# Nanobody changes at a helical site on a DUF4913 protein

An exposed helical glutamate marked the centre of the site on the target, a DUF4913 domain-containing protein from Corynebacterium durum. All structures and binding outcomes here were predicted, not measured.

Target sequence: MTAKSHEFKFQTVYEFVDQFILVTYATPPSRTRSVNWAPQWWSHPEAMLRLHTLWMSYETMRKDAPATFLEPFLRLSCDYHMRYLMQEGGVFAACKKQDFDSVPLRTTPIHEEHEEKEE

Starting nanobody: QVQLVESGGGLVQPGGSLRLSCVASGFTSSNYSLNWFRQAPGKEREFVAGVTSYSAVTYYADSVKGRFTVSRDDAKNTVYLQMNSLKPEDTGVYYCKRTDFDGNDVLWGQGTQVTVSS

The predicted pose of the binder on its target:
Amino acid sequence: MTAKSHEFKFQTVYEFVDQFILVTYATPPSRTRSVNWAPQWWSHPEAMLRLHTLWMSYETMRKDAPATFLEPFLRLSCDYHMRYLMQEGGVFAACKKQDFDSVPLRTTPIHEEHEEKEE
Amino acid sequence: QVQLVESGGGLVQPGGSLRLSCVASGFTSSNYSLNWFRQAPGKEREFVAGVTSYSAVTYYADSVKGRFTVSRDDAKNTVYLQMNSLKPEDTGVYYCKRTDFDGNDVLWGQGTQVTVSS
């Protein structure tokens, strides 16, 4: 059930990112080269998953403790995931001016038997 | 002073159209998402449609998708809600809401009445 829309501060993950994330992690112009962020962040599955999860945590923690939730939210959840997104070698590392697609980790087909050993 | 003022409501027949305006004053609307909510008599206020600021994304409640269109004109500090194919269930007071990151700052307008009746 989605009765949560009356209780939510942000109606979608897009609003949450637009109004909270982009503003909270805004950088001075002199530091823009040290920050890895993709303008088309929504096109990266890892980013969408982490940011959607943060939005849900924001809304839940805000409902539970509206006067005090922000400190633990930032320290325990938000900074953790934002560091992963924006770190060197992360999903956004090469995307400052032009997004590049994320590439899934490689796998081989999964077999129910030990077919690799038959030869 | 910081405020939102809605206008454009009225009485309209089913299938008709209305265009609501929400004018912001006392702040720069281009830095904020602006959302439309509505409240029917005896019901809770519900989300209708909204638009973000920096990413320019529009989003809609399922009950209005395809019938309503939200847009913004930041030069006029105004957000619009074009309502087409109106139904009696769209009746209510329509409110504009400013949403921002600072947690406790929620700004609502005074509302404009929309009545869809034959």
């Amino acid at each position: 059930m989605t009765a949560k829309s009356h209780e939510f501060k942000f109606q979608t993950v897009y609003e949450f990112v637009d109004q909270f994330i982009l503003v909270t992690y805004a950088t001075p112009p002199s530091r823009t080269r040290s920050v890895n962020w993709a303008p088309q962040w929504w096109s990266h599955p890892e980013a969408m998953l982490r940011l959607h999860t943060l939005w849900m945590s924001y809304e839940t923690m805000r409902k539970d403790a509206p006067a005090t939730f922000l400190e633990p939210f930032l320290r325990l959840s938000c900074d953790y995931h934002m560091r992963y997104l924006m770190q060197e070698g992360g999903v956004f590392a090469a995307c400052k001016k032009q997004d590049f697609d994320s590439v899934p980790l490689r796998t081989t087909p999964i077999h129910e038997e030990h077919e690799e050993k038959e030869e | 002073q910081v405020q939102l003022v809605e206008s454009g409501g009225g009485l309209v027949q089913p299938g008709g159209s209305l265009r609501l305006s929400c004018v912001a004053s006392g702040f720069t609307s281009s830095n904020y998402s602006l959302n439309w909510f509505r409240q029917a008599p005896g019901k809770e206020r519900e989300f209708v449609a909204g638009v973000t600021s920096y990413s320019a994304v529009t989003y809609y409640a399922d009950s209005v998708k395809g019938r309503f269109t939200v847009s913004r004109d930041d030069a006029k500090n105004t957000v619009y809600l074009q309502m087409n194919s109106l139904k009696p269930e769209d009746t209510g007071v329509y409110y504009c809401k400013r949403t921002d990151f600072d947690g406790n700052d929620v700004l609502w307008g005074q509302g404009t009445q929309v009545t869809v009746s034959s």

Numbering is sequential along each chain, and residues are the nanobody's unless labelled as the target's. Initially, Ser33 and Asn35 in the first binding loop (CDR1) and Thr99 in CDR3 hydrogen-bonded to that glutamate, target Glu15. CDR2 lay against target Asp18, and CDR3 ran alongside target Lys9.

## 1. Positions 57, 101 and 105

The first mutant had isoleucine in place of Val57, tryptophan in place of Phe101 and glutamate in place of Asp105. The originals touched, respectively, target Tyr14, target Phe20 and Val23, and, marginally, target Lys9. In silico, the changes lowered affinity. Ile57 reached target Trp42, but Trp101 lost target Phe20, suggesting a poor fit in this version of CDR3.

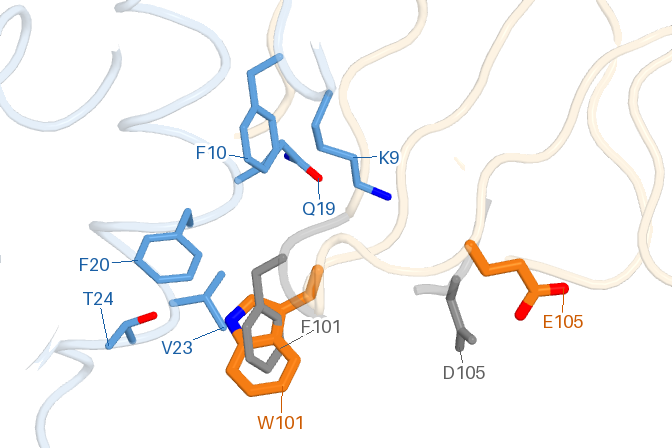
Trp101 and Glu105 near target Lys9, Phe20 and Val23, with old side chains gray, new ones orange and target residues blue. In every panel, a dashed line is a polar contact in that particular model; the text counts only contacts that most of the models share.

## 2. Positions 34, 57 and 101

Methionine in place of Leu34, which had no stable target contact, accompanied the same Ile57 and Trp101 changes. Predicted binding deteriorated versus the starting design. No reliable complex emerged to explain why.

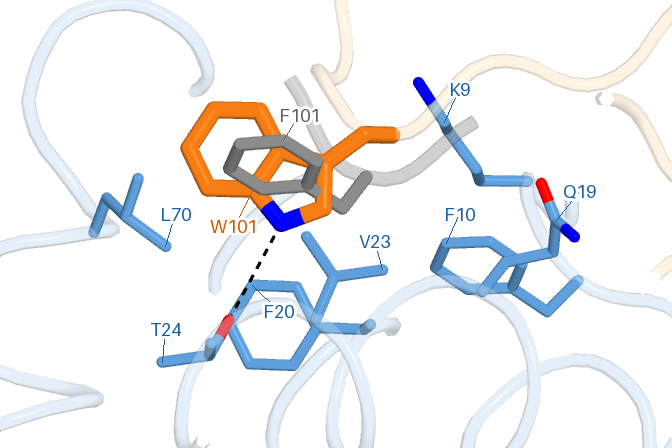
Trp101 near target Phe20, Val23 and Leu70.

## 3. Positions 53, 57 and 103

This mutant carried alanine in place of Ser53, isoleucine in place of Val57 and glutamate in place of Gly103. Ser53 had hydrogen-bonded to target Asp18 and Gln19, Val57 had touched target Tyr14, and Gly103's backbone had bonded to target Lys9.

All told, it was predicted to bind more strongly and became the current lead. Glu103 formed a salt bridge with target Lys9, hydrogen-bonded to target Tyr58 and touched target Arg62 and Phe69. Ile57 added target Trp42, while Ala53 kept only its backbone bond. Together, charge pairing and extra nonpolar contact probably outweighed the lost hydroxyl.

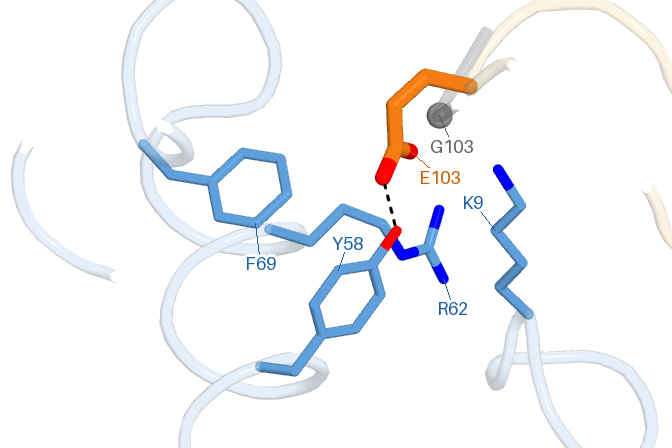
Glu103 among target Lys9, Tyr58, Arg62 and Phe69.

## 4. Positions 55, 101 and 102

Next came tyrosine in place of Ser55, serine in place of Phe101 and tyrosine in place of Asp102. Ser55 had contacted target Asp18 and Trp42, Phe101's ring target Phe20, Val23 and Thr24, and Asp102's backbone target Lys9. The set was a predicted downgrade. Tyr102 took over target Phe20 and Val23, but Tyr55 shifted to target Leu22 and Pro39 and Glu103 lost its salt bridge, possibly a poor trade.

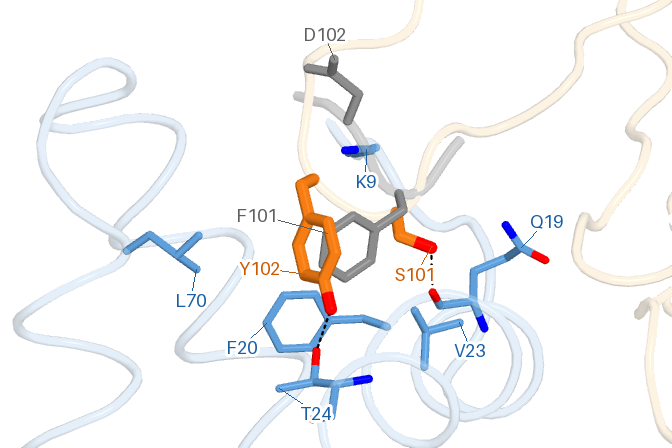
Ser101 and Tyr102 near target Gln19, Phe20, Val23 and Thr24.

## 5. Positions 52, 54 and 55

CDR2 received leucine in place of Thr52, lysine in place of Tyr54 and arginine in place of Ser55. The originals together covered target Tyr14, Asp18, Leu22 and Trp42. Computed affinity fell sharply, with no dependable docking. Long cationic side chains may have suited this partly hydrophobic patch poorly, despite its aspartate.

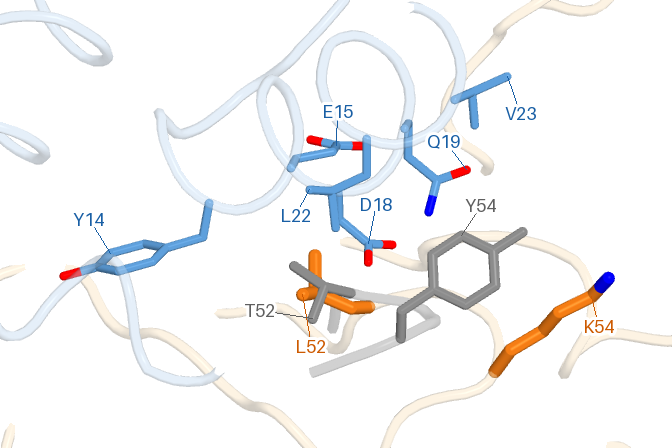
Leu52 and Lys54 with target Tyr14, Asp18 and Leu22.

## 6. Positions 33, 54 and 59

The changes were glycine in place of Ser33, phenylalanine in place of Tyr54 and arginine in place of Tyr59. Ser33 had contacted target Glu15 and Gln19, Tyr54 target Asp18 and Leu22, and Tyr59 target Gln11 and Thr12. Modelled binding deteriorated greatly, and the nanobody's placement was uncertain. Removing the hydroxyl that bonded to target Glu15 may have contributed.

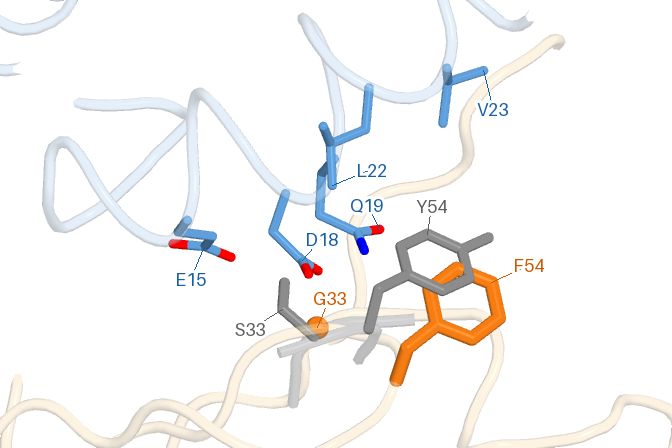
Phe54 and Gly33, overlaid on the lead's pose, near target Glu15, Asp18 and Leu22.

## 7. Positions 53, 54 and 100

This mutant had histidine in place of Ala53, asparagine in place of Tyr54 and tyrosine in place of Asp100. The old backbones had bonded to target Asp18 or, for Asp100, target Lys9. Overall, it was predicted to bind more weakly. His53 engaged target Asp18, but Asn54 lost steady contact and Ser33 lost its bond to target Glu15, probably the costlier effects.

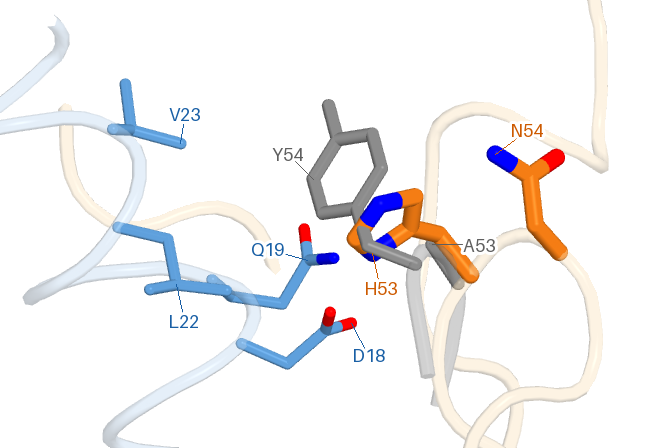
His53 and Asn54 near target Asp18 and Leu22.

## 8. Positions 32, 35 and 101

Valine in place of Tyr32 came with aspartate in place of Asn35 and tyrosine in place of Phe101. Tyr32 had grazed target Gln19, Asn35 had bonded to target Glu15, and Phe101 had covered the patch around target Phe20. This was a major predicted downgrade, without a credible complex. Repulsion between Asp35 and target Glu15 was one plausible cause.

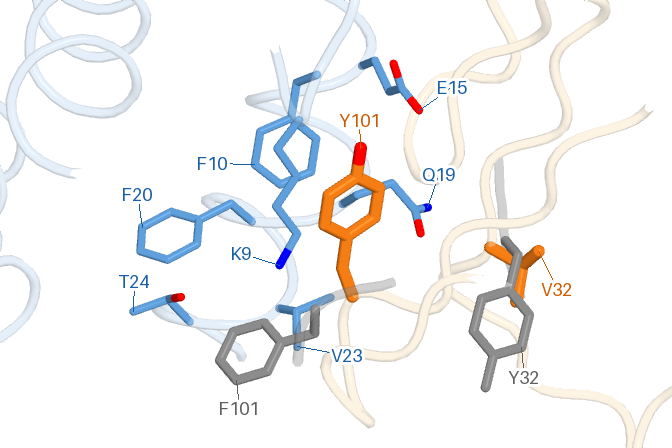
Tyr101 and Val32, overlaid on the lead's pose, near target Gln19 and Phe20.

## 9. Positions 32, 53 and 101

Serine in place of Tyr32, lysine in place of Ala53 and leucine in place of Phe101 altered residues facing target Gln19, Asp18 and Phe20, respectively. In silico, affinity dropped. Lys53 formed no salt bridge, Leu101 lost target Thr24, and Tyr54 slid from target Leu22 to target Val23, suggesting a looser fit.

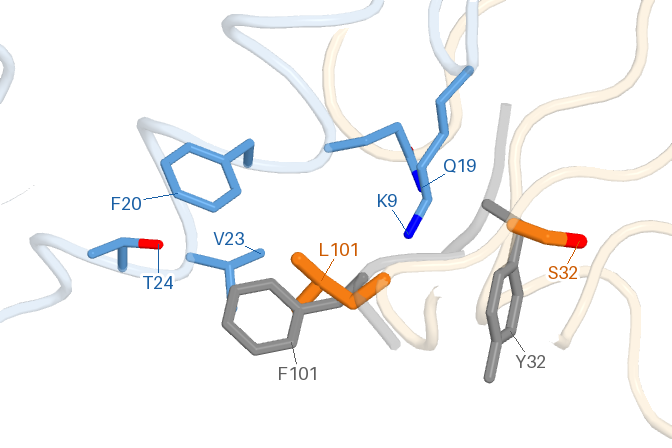
Leu101 and Ser32 near target Gln19, Phe20 and Val23.

## 10. Positions 100, 102, 103 and 104

CDR3 received serine in place of Asp100, leucine in place of Asp102, isoleucine in place of Glu103 and aspartate in place of Asn104. Both old aspartates had backbone bonds to target Lys9, Glu103 held the salt bridge, and Asn104 had no regular partner.

Predicted binding improved, making this the current lead. Ser100 and Leu102 kept the backbone bonds, while Ile103 touched only target Phe69. With the salt bridge gone and nothing gained, the contacts did not explain the result.

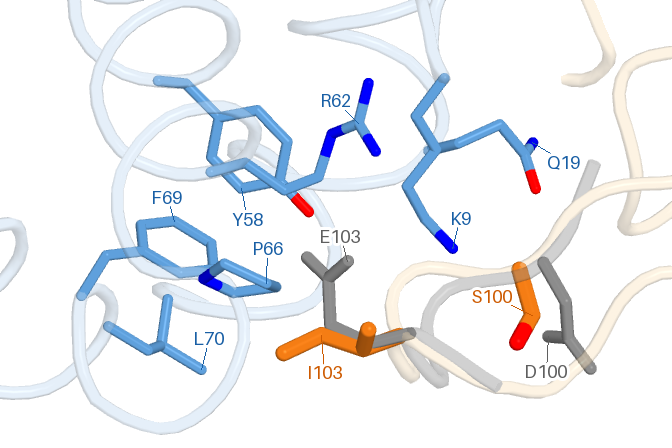
Ile103 and Ser100 near target Lys9, Tyr58 and Phe69.

## 11. Positions 35, 52, 55 and 57

This mutant combined aspartate in place of Asn35, arginine in place of Thr52, glutamine in place of Ser55 and valine in place of Ile57. Asn35 had bonded to target Glu15, and the others lay against target Tyr14, Asp18 and Trp42. All told, it was expected to bind far more weakly, and it could not be placed reliably. Charge repulsion at position 35 or crowding in CDR2 may have been responsible.

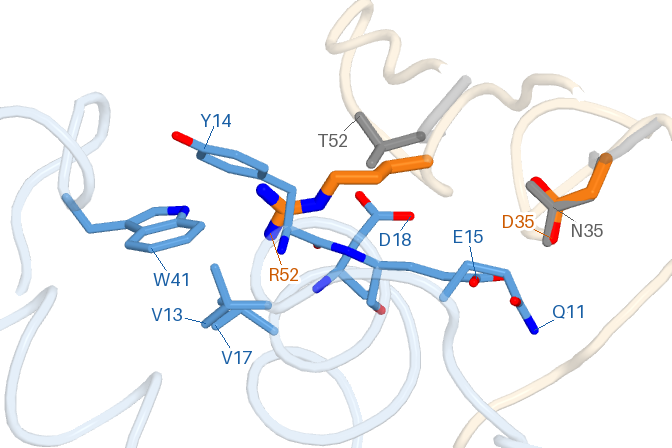
Arg52 and Asp35, overlaid on the lead's pose, near target Tyr14, Glu15 and Asp18.

## 12. Positions 33, 54 and 55

Aspartate in place of Ser33, asparagine in place of Tyr54 and alanine in place of Ser55 altered residues touching target Glu15, Leu22 and Trp42, respectively. The set was a severe computed downgrade, with no settled binding mode. An acid beside target Glu15 and the loss of an aromatic ring were likely liabilities.

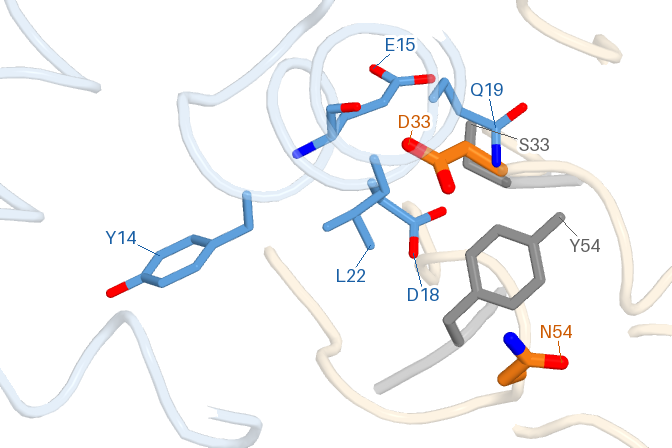
Asn54 and Asp33, overlaid on the lead's pose, near target Glu15, Asp18 and Leu22.

## 13. Positions 34, 101 and 103

Methionine in place of Leu34, outside the interface, joined tryptophan in place of Phe101 and glutamate in place of Ile103. Phe101 had touched target Phe20 and Val23, and Ile103 target Phe69. In silico, affinity was about unchanged, and the lead stayed. Trp101 met target Phe20 and Leu70, and Glu103 regained the salt bridge, but Leu102 lost its backbone bond. Gains and losses may have cancelled.

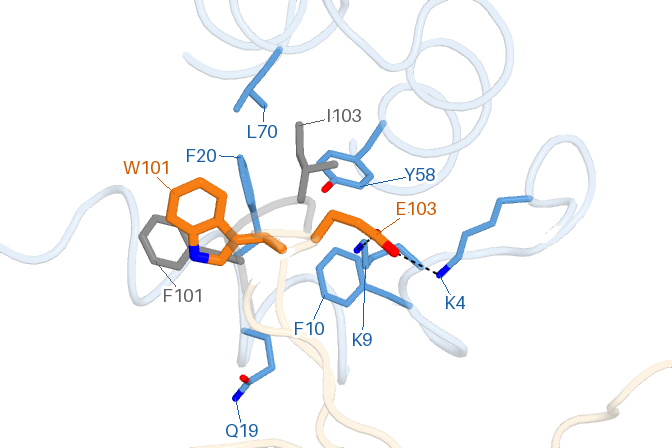
Trp101 and Glu103 near target Lys9, Phe20 and Leu70.

## 14. Positions 56, 101 and 103

The same Trp101 and Glu103 changes were paired with leucine in place of Ala56, a CDR2 residue without lasting target contact. Predicted binding improved, and this became the current lead. Trp101 and Glu103 made the same contacts as in mutant 13, and Thr99 both bonded to and rested against target Glu15. The two mutants differed only at positions 34 and 56, neither in steady contact, so any effect there was presumably indirect.

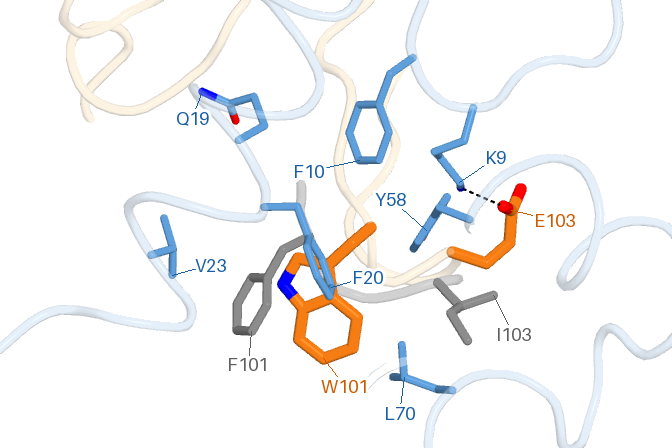
Trp101 and Glu103 near target Lys9, Phe20, Val23 and Leu70.

## 15. Positions 29, 31 and 105

This mutant had phenylalanine in place of Ser29, serine in place of Asn31 and glutamate in place of Asp105. Only Asn31 had a stable contact, a backbone bond to target Gln19. Overall, it was predicted to bind no differently and was not kept. Ser31 preserved that bond, which probably needed no particular side chain.

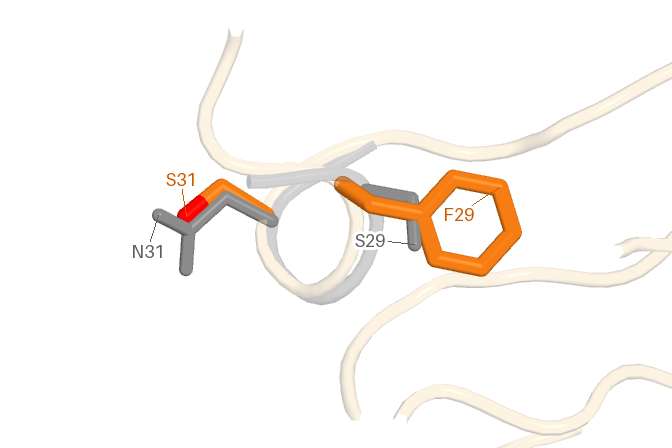
Ser31 and Phe29, with no target residue close enough to draw.

## 16. Positions 52, 54, 59 and 99

The changes were isoleucine in place of Thr52, glycine in place of Tyr54, and leucine in place of both Tyr59 and Thr99. The CDR2 residues had lined the target from its Gln11 to its Leu22, while Thr99 contacted target Lys9, Phe10 and Glu15. This was a steep predicted downgrade that yielded no trustworthy complex. Losing aromatic surface and a hydroxyl partner for target Glu15 probably contributed.

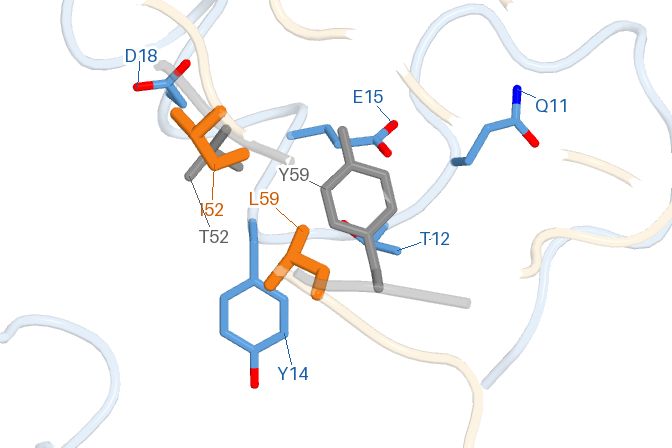
Leu59 and Ile52 with target Gln11, Tyr14 and Glu15.

## 17. Positions 54, 97 and 101

Serine in place of Tyr54 accompanied glutamine in place of both Lys97 and Trp101. The rings had covered target Leu22, Phe20 and Leu70, while Lys97 only brushed target Lys9. Computed affinity fell steeply. Ser54 bonded to target Asp18 and Gln101 to target Thr24, but Ser33 and Thr99 lost their bonds to target Glu15. The new polar contacts apparently could not replace those bonds and the aromatic packing.

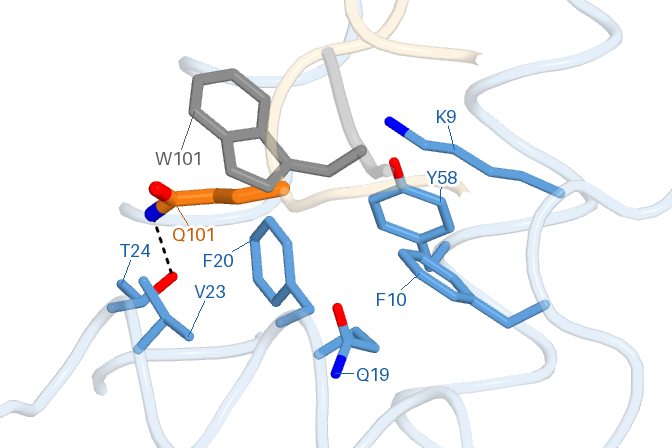
Gln101 near target Lys9, Phe20 and Thr24.

## 18. Positions 32, 59 and 99

Phenylalanine in place of both Tyr32 and Tyr59 came with isoleucine in place of Thr99. Tyr32 had skimmed target Gln19, and the others flanked target Glu15. Modelled binding deteriorated greatly. Both phenylalanines kept the earlier contacts, whereas Ile99 lost target Lys9 and the hydrogen bond to target Glu15. That pointed to position 99, although no mutant isolated it.

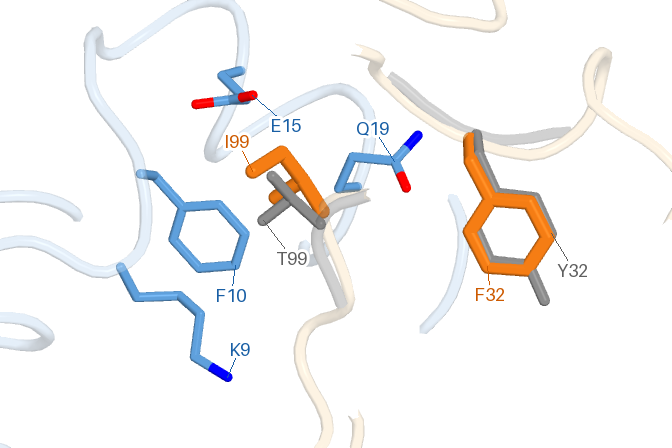
Ile99 and Phe32 near target Phe10, Glu15 and Gln19.

## 19. Positions 52, 59, 99 and 101

This mutant carried asparagine in place of Thr52, threonine in place of Tyr59, serine in place of Thr99 and tyrosine in place of Trp101. Their partners had included target Tyr14, Gln11, Glu15 and Phe20, respectively. All told, it was predicted to bind far more weakly, with no convincing placement. Every replacement could hydrogen-bond, so shape may have mattered too.

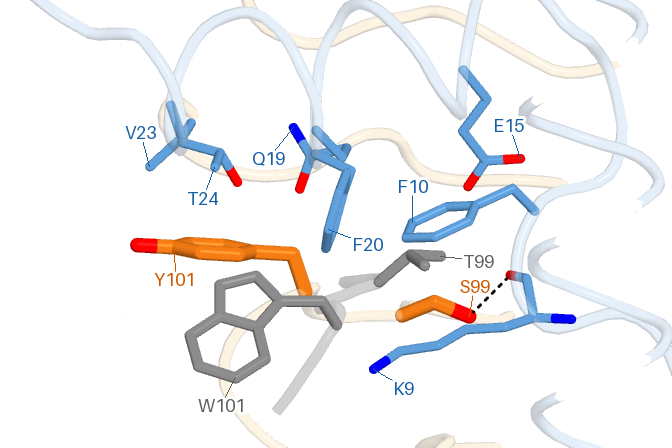
Tyr101 and Ser99 with target Lys9, Glu15 and Phe20.

## What the predictions favored

Mutant 14 was the best design, with far stronger predicted binding than the start and an interface modelled with moderate confidence. It carried Ala53, Leu56, Ile57, Ser100, Trp101, Leu102, Glu103 and Asp104.

Final sequence: QVQLVESGGGLVQPGGSLRLSCVASGFTSSNYSLNWFRQAPGKEREFVAGVTAYSLITYYADSVKGRFTVSRDDAKNTVYLQMNSLKPEDTGVYYCKRTSWLEDDVLWGQGTQVTVSS

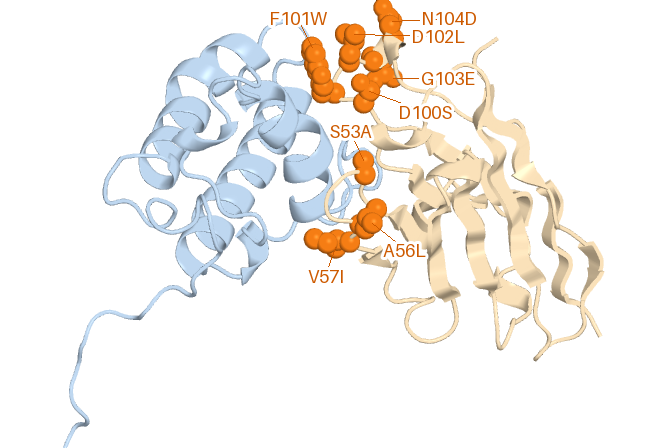
The final complex, with the target pale blue, the nanobody pale orange and side chains that differ from the start as orange spheres.

Because changes always came in groups, preferences at single positions remained inferences. The predictions favored small, neutral hydrogen-bond donors around target Glu15, namely Ser33, Asn35 and Thr99. In CDR2 they favored compact residues at 52, 53 and 55, backbone bonds to target Asp18, Tyr54 against target Leu22, Ile57 against target Tyr14 and Trp42, and Tyr59 over target Gln11 and Thr12.

In CDR3 they favored a hydrophobic ring at 101 against target Phe20, either phenylalanine or, in the remodelled loop, tryptophan. Target Lys9 was met by the backbone at 100 and by Glu103, although one lead did without that salt bridge.

The predictions disfavored acids beside target Glu15, long cationic side chains in CDR2, small or flexible polar residues at 101, and every combination that replaced Thr52, Tyr54, Tyr59 or Thr99.